# Reshaping a nanobody interface with a bacterial nucleotidyltransferase

The target, a bacterial nucleotidyltransferase: MILPKREDVYHKIQLYRLLTAVLDSKLVSKSAFFKGGTAASMLGYLDRFSLDLDFDLKKGIALKKIDTELKKIFNKLDMRIDKKSSKTLYYVLKYESKPGLRNAIKLSFIPLEFKGNDYKPHYLPEIDRYANCQTVETMFGNKLVALTDRYKKTKTIAGRDLYDIHHFFTQGYKYNAKIISERTKKSVGSYLKELIDFIKDKVTEKTINEDLSYLLPPEKFNKIRKTLKNETLIFLNDEIQRII

The starting binder, a nanobody: QVQLQESGGGLVQAGGSLTLSCAVSGLIFDRYRMGWFRQAPGKEREFVAAISRTGDSTYYTDSVKGRFTISRDNAKNTVFLQMNSLKPEDTAVYYCAAMDAASDYPPYDDLAYIYWGQGTQVTVSS

Co-folded model of the target and the binder:
């Protein structure tokens, strides 16, 4: 996983210690699928920094048994629960760090909601482990929806969502159309038209700079910050013509 | 040692104005999204406003839109909340909080704010 700054190395170490311990637990690893920006970056599908660990939680899982096992893991790693959801497997963990540096990891197990998600085992060379992960097509499909879905739910825009969409297109990955249709209740073509209009209207250079100046090395950030929006719109317009 | 210290609270009549300040030390201020939260007696803490690390994006809960303005001065490590047209319903302890700007959490999610001030009382009399 690419680091924007040298000081982020220690957070990456703690993130990988936690991920390794989660994957080494038969109970936890069999109950969940690895996903999100960290999974995508570790698999080489994204080329940016990610702070947190996200999982899809299988249906029918005994939450209390997983919670008990996770607490044993946290204790072994010297990670303190700073905050916890009362309803879900969601933790903000604190690790020992130098003053003023990052010292927290979010660990989230999200109840599996969508039938369109696809998963398969992948090797993670940086930690020498296998994990059941969302496929890149599922990650891409979910990211295409996430940009507008985040705005509808929160009235916020994350520049990283635009960056990830652009990057998936530039790498030639295909997206899982089933997840787009399921999440949006629209045809893929209809949704991509909505997404284009949303990007034109709501995504600004300021939004892009705010988020990506922290997730990318300075040289990469400076190269893409002015062209990212327009190039993403070109990819989306081309995709609409291909599927129509 | 990270410290967030609110000031500027007090008693004000309905329709009046107050400016809250939050002085931040012990962290690299421009790496953090800043937020204001409030808690009235007997109620849960609620989101009021947030501002991006650069100040370019601001977010408000619906009940304060058009009346409150969040701002920040990164040279002075300070975040502000300008409160105008105050109502008795705005009476609460107001908290300043900091979230890592690289966090993928929405600005209203108090779980993502890892540093908190001790609060300042705002009382709006009718």
């Amino acid at each position: 996983m690419i680091l924007p700054k040298r000081e982020d190395v220690y957070h990456k170490i703690q993130l990988y210690r936690l991920l390794t311990a989660v994957l080494d637990s038969k109970l936890v690893s069999k109950s969940a699928f690895f996903k999100g920006g960290t999974a995508a970056s570790m698999l080489g599908y994204l080329d940016r920094f990610s702070l947190d660990l996200d999982f899809d939680l299988k249906k029918g899982i005994a939450l209390k048994k997983i919670d008990t096992e996770l607490k044993k893991i946290f204790n072994k790693l010297d990670m303190r629960i700073d905050k916890k959801s009362s309803k879900t497997l969601y933790y903000v963990l604190k690790y020992e760090s130098k003053p003023g540096l990052r010292n927290a990891i979010k660990l989230s197990f999200i109840p599996l909601e969508f039938k369109g998600n696809d998963y398969k085992p992948h090797y993670l060379p940086e930690i020498d482990r296998y994990a059941n992960c969302q496929t890149v097509e599922t990650m891409f499909g979910n990211k295409l929806v996430a940009l507008t879905d985040r705005y509808k739910k929160t009235k916020t825009i994350a520049g990283r969502d635009l960056y990830d969409i652009h990057h998936f297109f530039t790498q030639g990955y295909k997206y899982n159309a089933k997840i787009i249709s399921e999440r949006t209740k629209k045809s893929v073509g209809s949704y991509l038209k909505e997404l284009i209009d949303f990007i034109k209207d709501k995504v600004t250079e300021k939004t892009i700079n705010e988020d990506l100046s922290y997730l990318l090395p300075p040289e990469k950030f400076n190269k893409i910050r002015k062209t990212l929006k327009n190039e993403t719109l070109i990819f989306l317009n081309d995709e609409i013509q291909r599927i129509i | 040692q990270v410290q967030l210290q609110e000031s500027g609270g007090g008693l004000v009549q309905a329709g009046g104005s107050l400016t809250l300040s939050c002085a931040v030390s012990g962290l690299i201020f421009d790496r953090y999204r800043m937020g204001w939260f409030r808690q009235a007696p007997g109620k849960e803490r609620e989101f009021v406003a947030a501002i991006s690390r650069t100040g370019d994006s601001t977010y408000y809960t619906d009940s304060v839109k058009g009346r409150f303005t969040i701002s920040r001065d990164n040279a002075k490590n300070t975040v502000f909340l300008q409160m105008n047209s105050l109502k008795p319903e705005d009476t609460a302890v107001y908290y300043c909080a900091a979230m890592d700007a690289a966090s993928d959490y929405p600005p209203y999610d108090d779980l993502a704010y890892i540093y908190w001030g001790q609060g300042t009382q705002v009382t709006v009399s009718s």

Residues are numbered sequentially along each chain, with no antibody numbering scheme. The site has two main parts. The binder's CDR1 and CDR2 loops approach a helical stretch of the target bearing K206, E210 and Y214. CDR3 reaches from there past the target's R150 and R160 to a strand face carrying K83, Y90 and K106.

Nothing here is measured: every structure and every effect on binding is a computed prediction. Each round tests one or more swaps in the binder against the baseline, the best design up to that point.

## CDR3 and the edge of CDR2

The first round tests A112N, at a CDR3 position where alanine makes no lasting contact with the target. The variant's predicted affinity is about the same as the baseline's, and the swap is not kept. Asparagine forms a hydrogen bond to target Y90, but a polar group gives up bonds to water to make such a contact, which may leave little net gain.

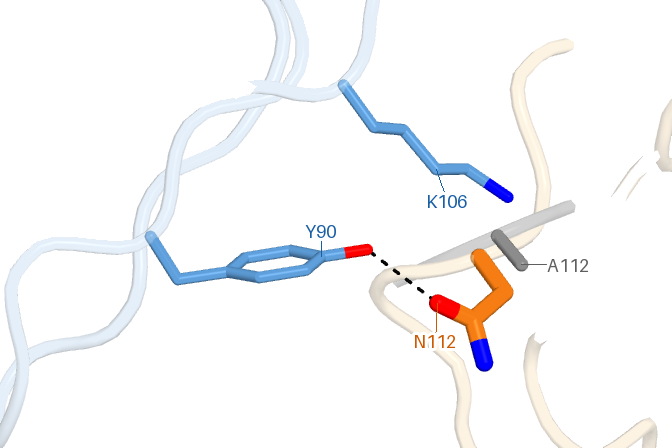
A112N near target Y90 and K106, with the old side chain in gray, the new one in orange and target residues in blue. Here and below, any dashes link polar atoms that lie close in one sampled model; the discussion ignores those that don't recur across predictions.

D104Q alters a CDR3 aspartate that forms salt bridges with target R150 and R160 and rests against the latter. Carrying this swap, the binder is expected to attach less firmly, so aspartate stays. The variant has no reliable modelled position on the target. Glutamine is longer and neutral, and probably a poorer partner for these basic residues.

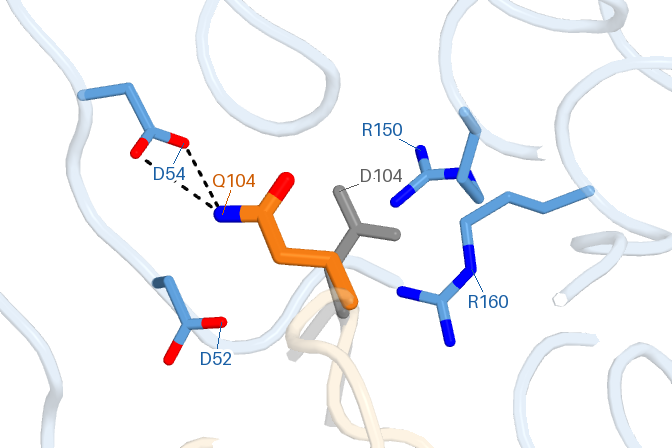
D104Q with target D52, D54, R150 and R160.

In CDR2, D56S replaces an aspartate lying against target K206. The swap makes predicted binding stronger and enters the baseline. Serine still touches K206, adds a backbone hydrogen bond to it, and hydrogen-bonds to target E210. The binder's R53 and T54 also gain bonds to E210. A small, neutral side chain plausibly lets the loop settle beside this glutamate, which an aspartate would tend to repel.

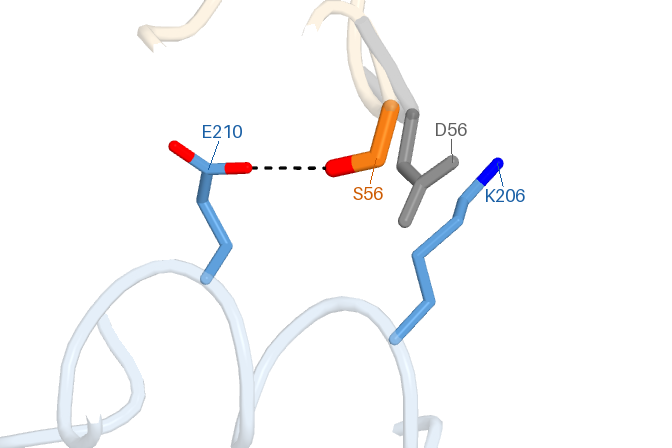
D56S with target K206 and E210.

## Around the target's R160 and Y214

R33G removes a CDR1 arginine that sits close to the like charge of target R160. The binder is predicted to bind far worse, and the swap is dropped. No dependable bound arrangement emerges, and the contacts do not explain the loss. Arginine may support the neighboring loops, or glycine may make the backbone too flexible.

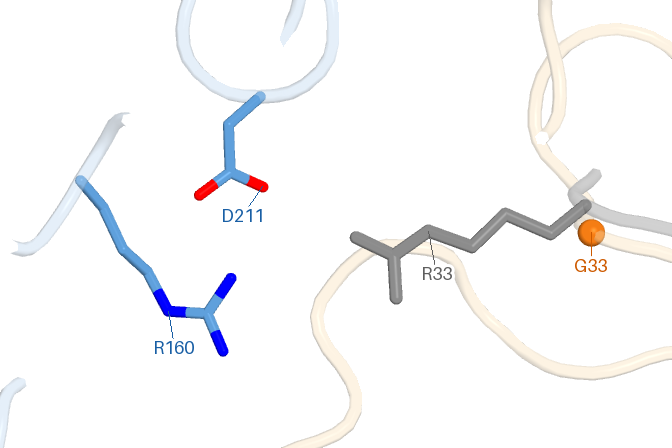
R33G with target R160 and D211.

The next round pairs two CDR3 swaps, D100Y/Y108H. D100 touches target L51, forms a salt bridge with R102 and hydrogen-bonds to Y214, while the binder's Y108 leans on target T154. With both included, the binder is expected to fall far short of the baseline, and neither is kept. The modelled complex is too uncertain to give contacts. Losing the salt bridge could be costly, but the two effects cannot be separated.

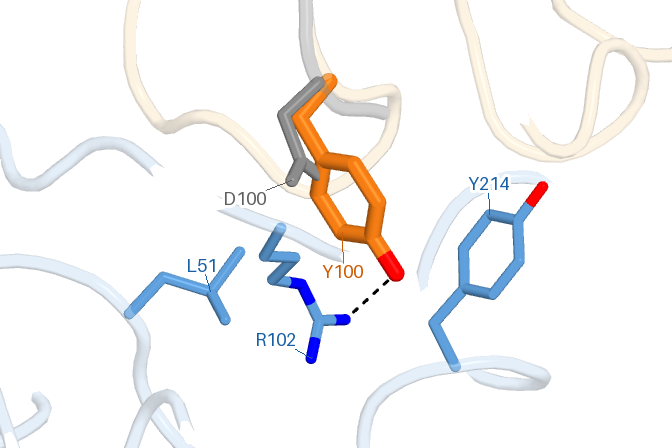
D100Y with target L51, R102 and Y214.

D104S returns to the aspartate that, in the current baseline, holds target R150 through a salt bridge and a backbone hydrogen bond. Predicted affinity is greatly diminished, so D104 remains. Again the binder finds no convincing placement. Since both a longer and a shorter neutral residue fare worse, the negative charge is probably what matters.

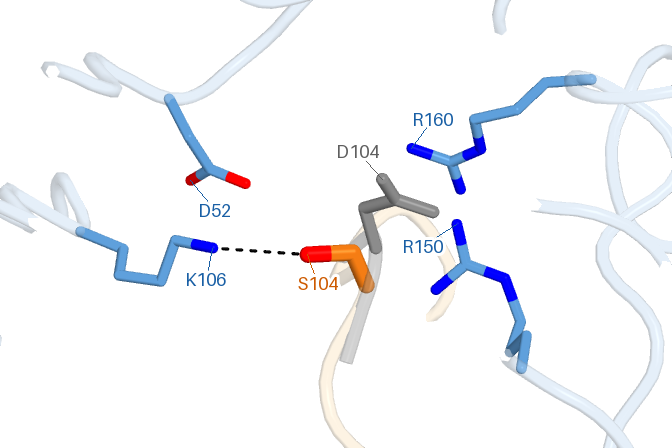
D104S with target D52, K106, R150 and R160.

A101F enlarges a CDR3 alanine that nestles against target Y214. The variant's computed affinity is lower than the baseline's, and alanine is retained. Phenylalanine reaches target D211, Y214 and L215, and the binder's R31 and R53 pick up contacts. However, its D100 loses hold of L51 and Y214, and its A102 leaves Y214. The ring seems to win its contacts by displacing its neighbors.

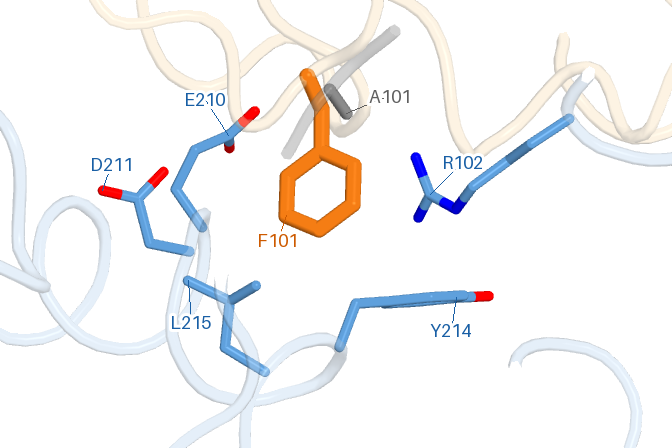
A101F with target R102, E210, D211, Y214 and L215.

## The flanks of the site

Y115S shortens a tyrosine at the end of CDR3 that hydrogen-bonds to target N103. Carrying it, the binder should attach about as firmly as before, according to the prediction, and the baseline stands. Serine makes no persistent contact, while the binder's I114 gains a backbone hydrogen bond to target K94. Either that compensates or the tyrosine's bond contributes little.

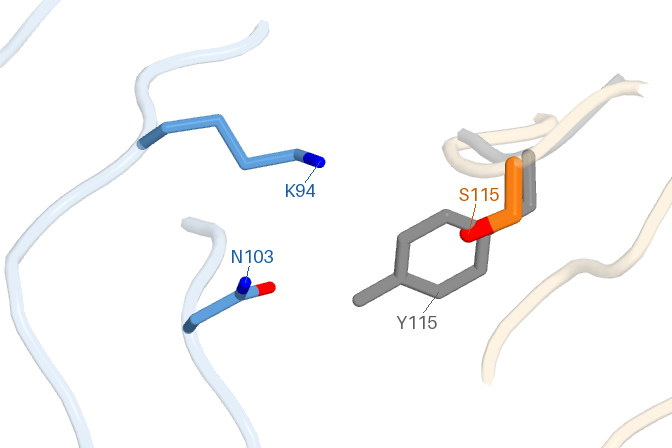
Y115S with target K94 and N103.

In CDR1, R31N replaces an arginine that rests on target Y214 and forms a salt bridge with E7, close to the positive K5. The swap makes modelled binding stronger and is carried forward. Asparagine keeps only the Y214 contact. Escaping repulsion from K5, or no longer having to accommodate a long side chain, may be worth more than the salt bridge.

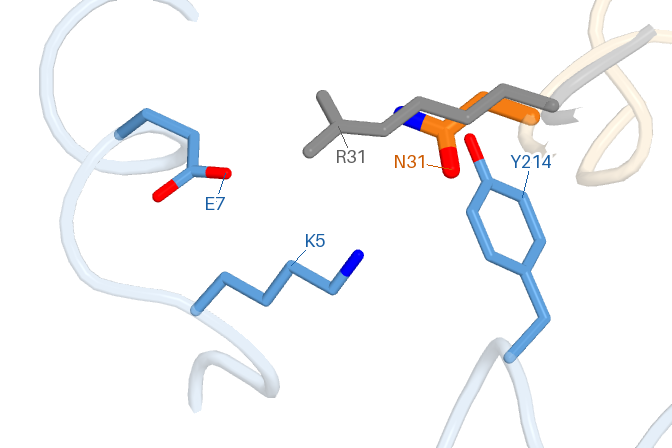
R31N with target K5, E7 and Y214.

A101I/Y105P changes CDR3 in two places. A101 touches target Y214 and makes a backbone hydrogen bond to R160, while the binder's Y105 lies against target Y90 and K106. The pair is predicted to bind far worse and is discarded. Isoleucine preserves alanine's contacts, but proline makes no stable ones. The binder's D100 also loses target L51, and D104 loses its backbone bond to R150. Proline may distort the loop, though crowding by isoleucine could contribute as well.

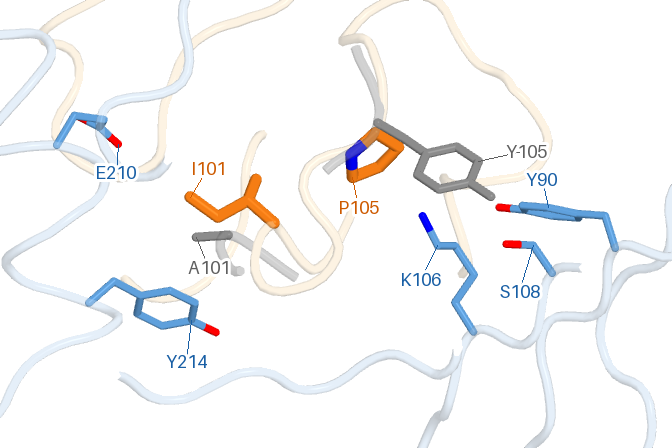
A101I/Y105P with target Y90, K106, S108, E210 and Y214.

S56R exchanges the CDR2 serine that hydrogen-bonds to target E210. With arginine there, the binder is expected to underperform the baseline by a wide margin, so serine stays. Arginine does not pair with E210, instead lying against target K206 and bonding to it through the backbone. In CDR3, S103 gains a backbone bond to target R160 while D104 loses its R150 salt bridge. A long, positive side chain beside a lysine may shift the whole binder.

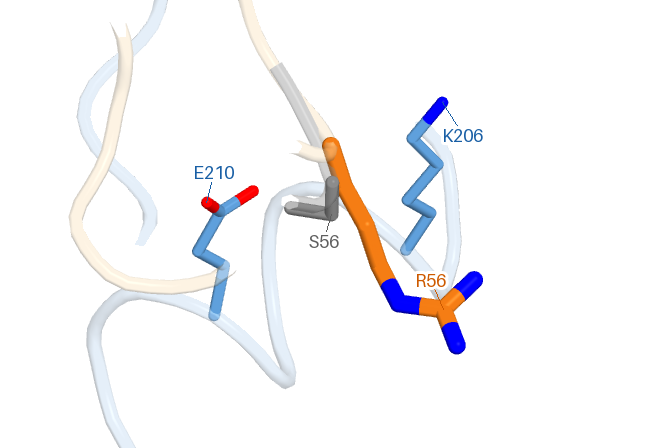
S56R with target K206 and E210.

## The strand face and the E210 helix

Y105R replaces the CDR3 tyrosine that lies against target Y90 and K106. Predicted affinity improves, and the swap joins the baseline. Arginine touches the same two residues, and the binder's L111 gains contact with target S85. Yet its Y113 loses a backbone bond to K83, and D104 gives up the R150 salt bridge and approaches the acidic target residues D52 and D54. These contacts do not readily explain the gain, but they suggest that this particular salt bridge is dispensable.

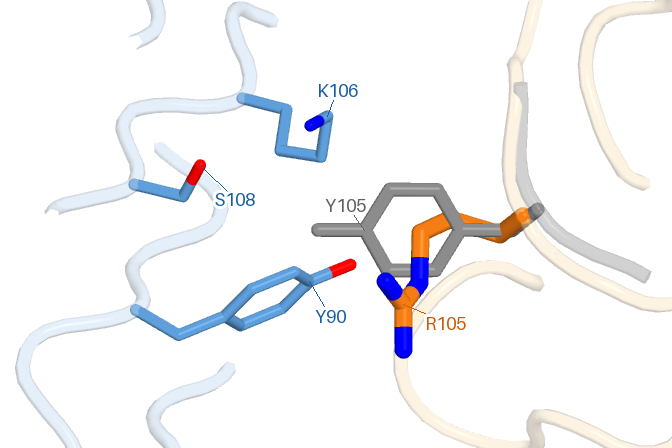
Y105R with target Y90, K106 and S108.

Y115N revisits the tyrosine that hydrogen-bonds to target N103. The variant's predicted affinity is about the same as the baseline's, and it is not adopted. Like serine, asparagine forms no enduring contact, which suggests that the binder depends little on this side chain.

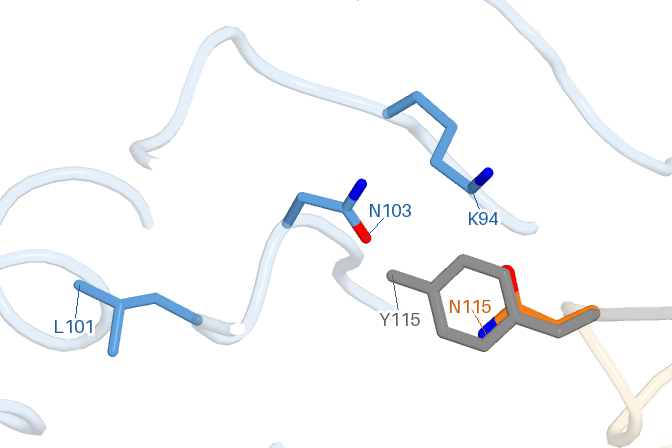
Y115N with target K94, L101 and N103.

N31R restores the original CDR1 residue in place of the asparagine resting on target Y214. Carrying it, the binder is predicted to attach far less firmly, so N31 remains. Arginine regains the salt bridge to target E7 along with its closeness to K5. The binder's R53, D100 and A101 lose hydrogen bonds to target E210, Y214 and R160 respectively, and its R105 nears the like charge of K106. Arginine at 31 thus appears to unsettle contacts well beyond its own.

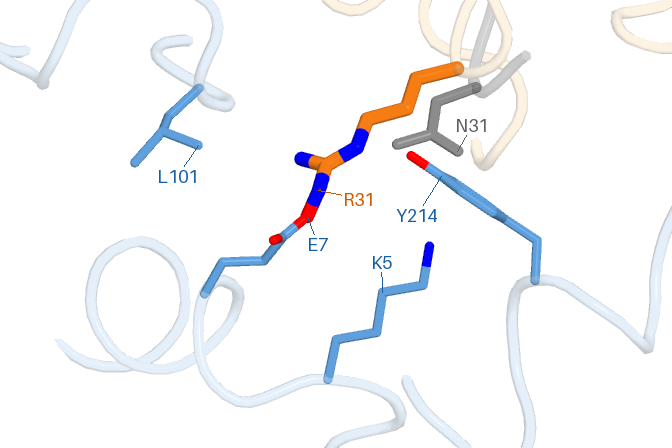
N31R with target K5, E7, L101 and Y214.

R53S/S56G trims two CDR2 side chains. R53 hydrogen-bonds to target E210 and S213 and lies on Y214, while S56 hydrogen-bonds to E210. Together the swaps make predicted binding stronger, and both are kept. S53 bonds to target Y214, and G56 makes a backbone bond to K206. The binder's S57 now engages E210 through side chain and backbone as T54 lets go. Its D30 gains a backbone bond to Y214, and D100 loses contact with L51. Smaller residues probably let the loop reseat along the helix, though neither swap is tested alone.

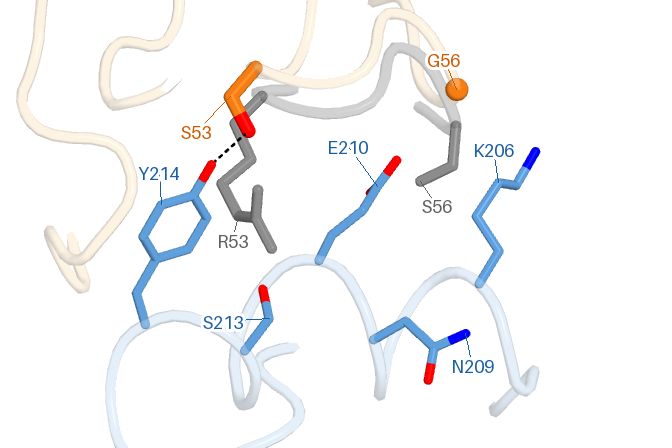
R53S/S56G with target K206, N209, E210, S213 and Y214.

## What the target asks of a binder

The best design carries R31N/R53S/D56G/Y105R. It is predicted to bind far better than the starting nanobody, with a confidently modelled interface.

Its sequence: QVQLQESGGGLVQAGGSLTLSCAVSGLIFDNYRMGWFRQAPGKEREFVAAISSTGGSTYYTDSVKGRFTISRDNAKNTVFLQMNSLKPEDTAVYYCAAMDAASDRPPYDDLAYIYWGQGTQVTVSS

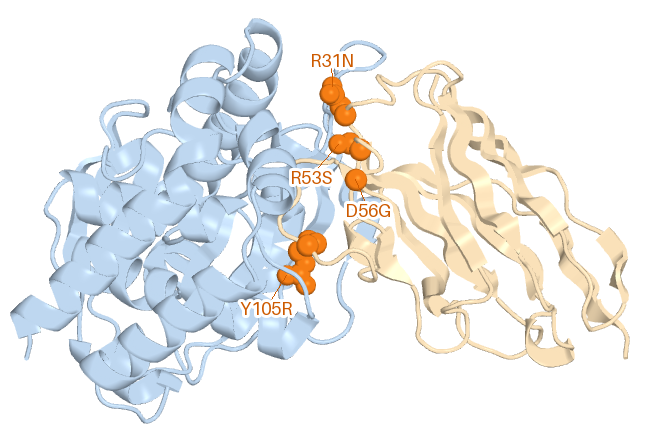
The whole final complex, with the target in pale blue, the binder in pale orange and side chains that differ from the start as orange spheres.

Along the target's K206–Y214 helix, the predictions favor small, neutral CDR2 residues that bring hydroxyls and backbone within hydrogen-bonding range: serines at 52, 53 and 57, and serine or glycine at 56. In CDR1 they favor asparagine over arginine at 31, and keeping R33.

CDR3 supplies most of the remaining interface. The predictions favor alanine at 101 against target Y214, aspartate at 104, which finally pairs with target K106, and arginine over tyrosine at 105. The best design also retains D100 opposite target R102, backbone bonds from positions 102 and 103 to R160, and packing of P106, P107, Y108 and L111 against target T154, T156, K83 and Y90, although these are not tested individually. Positions 112 and 115 tolerate the polar swaps tried, without clear benefit.

The predictions disfavor a charged residue at 56, a neutral one at 104, glycine at 33 and a bulky ring at 101, as well as the pairs D100Y/Y108H and A101I/Y105P. They favor a swap that lets the surrounding loops sit well over one that merely adds a contact of its own.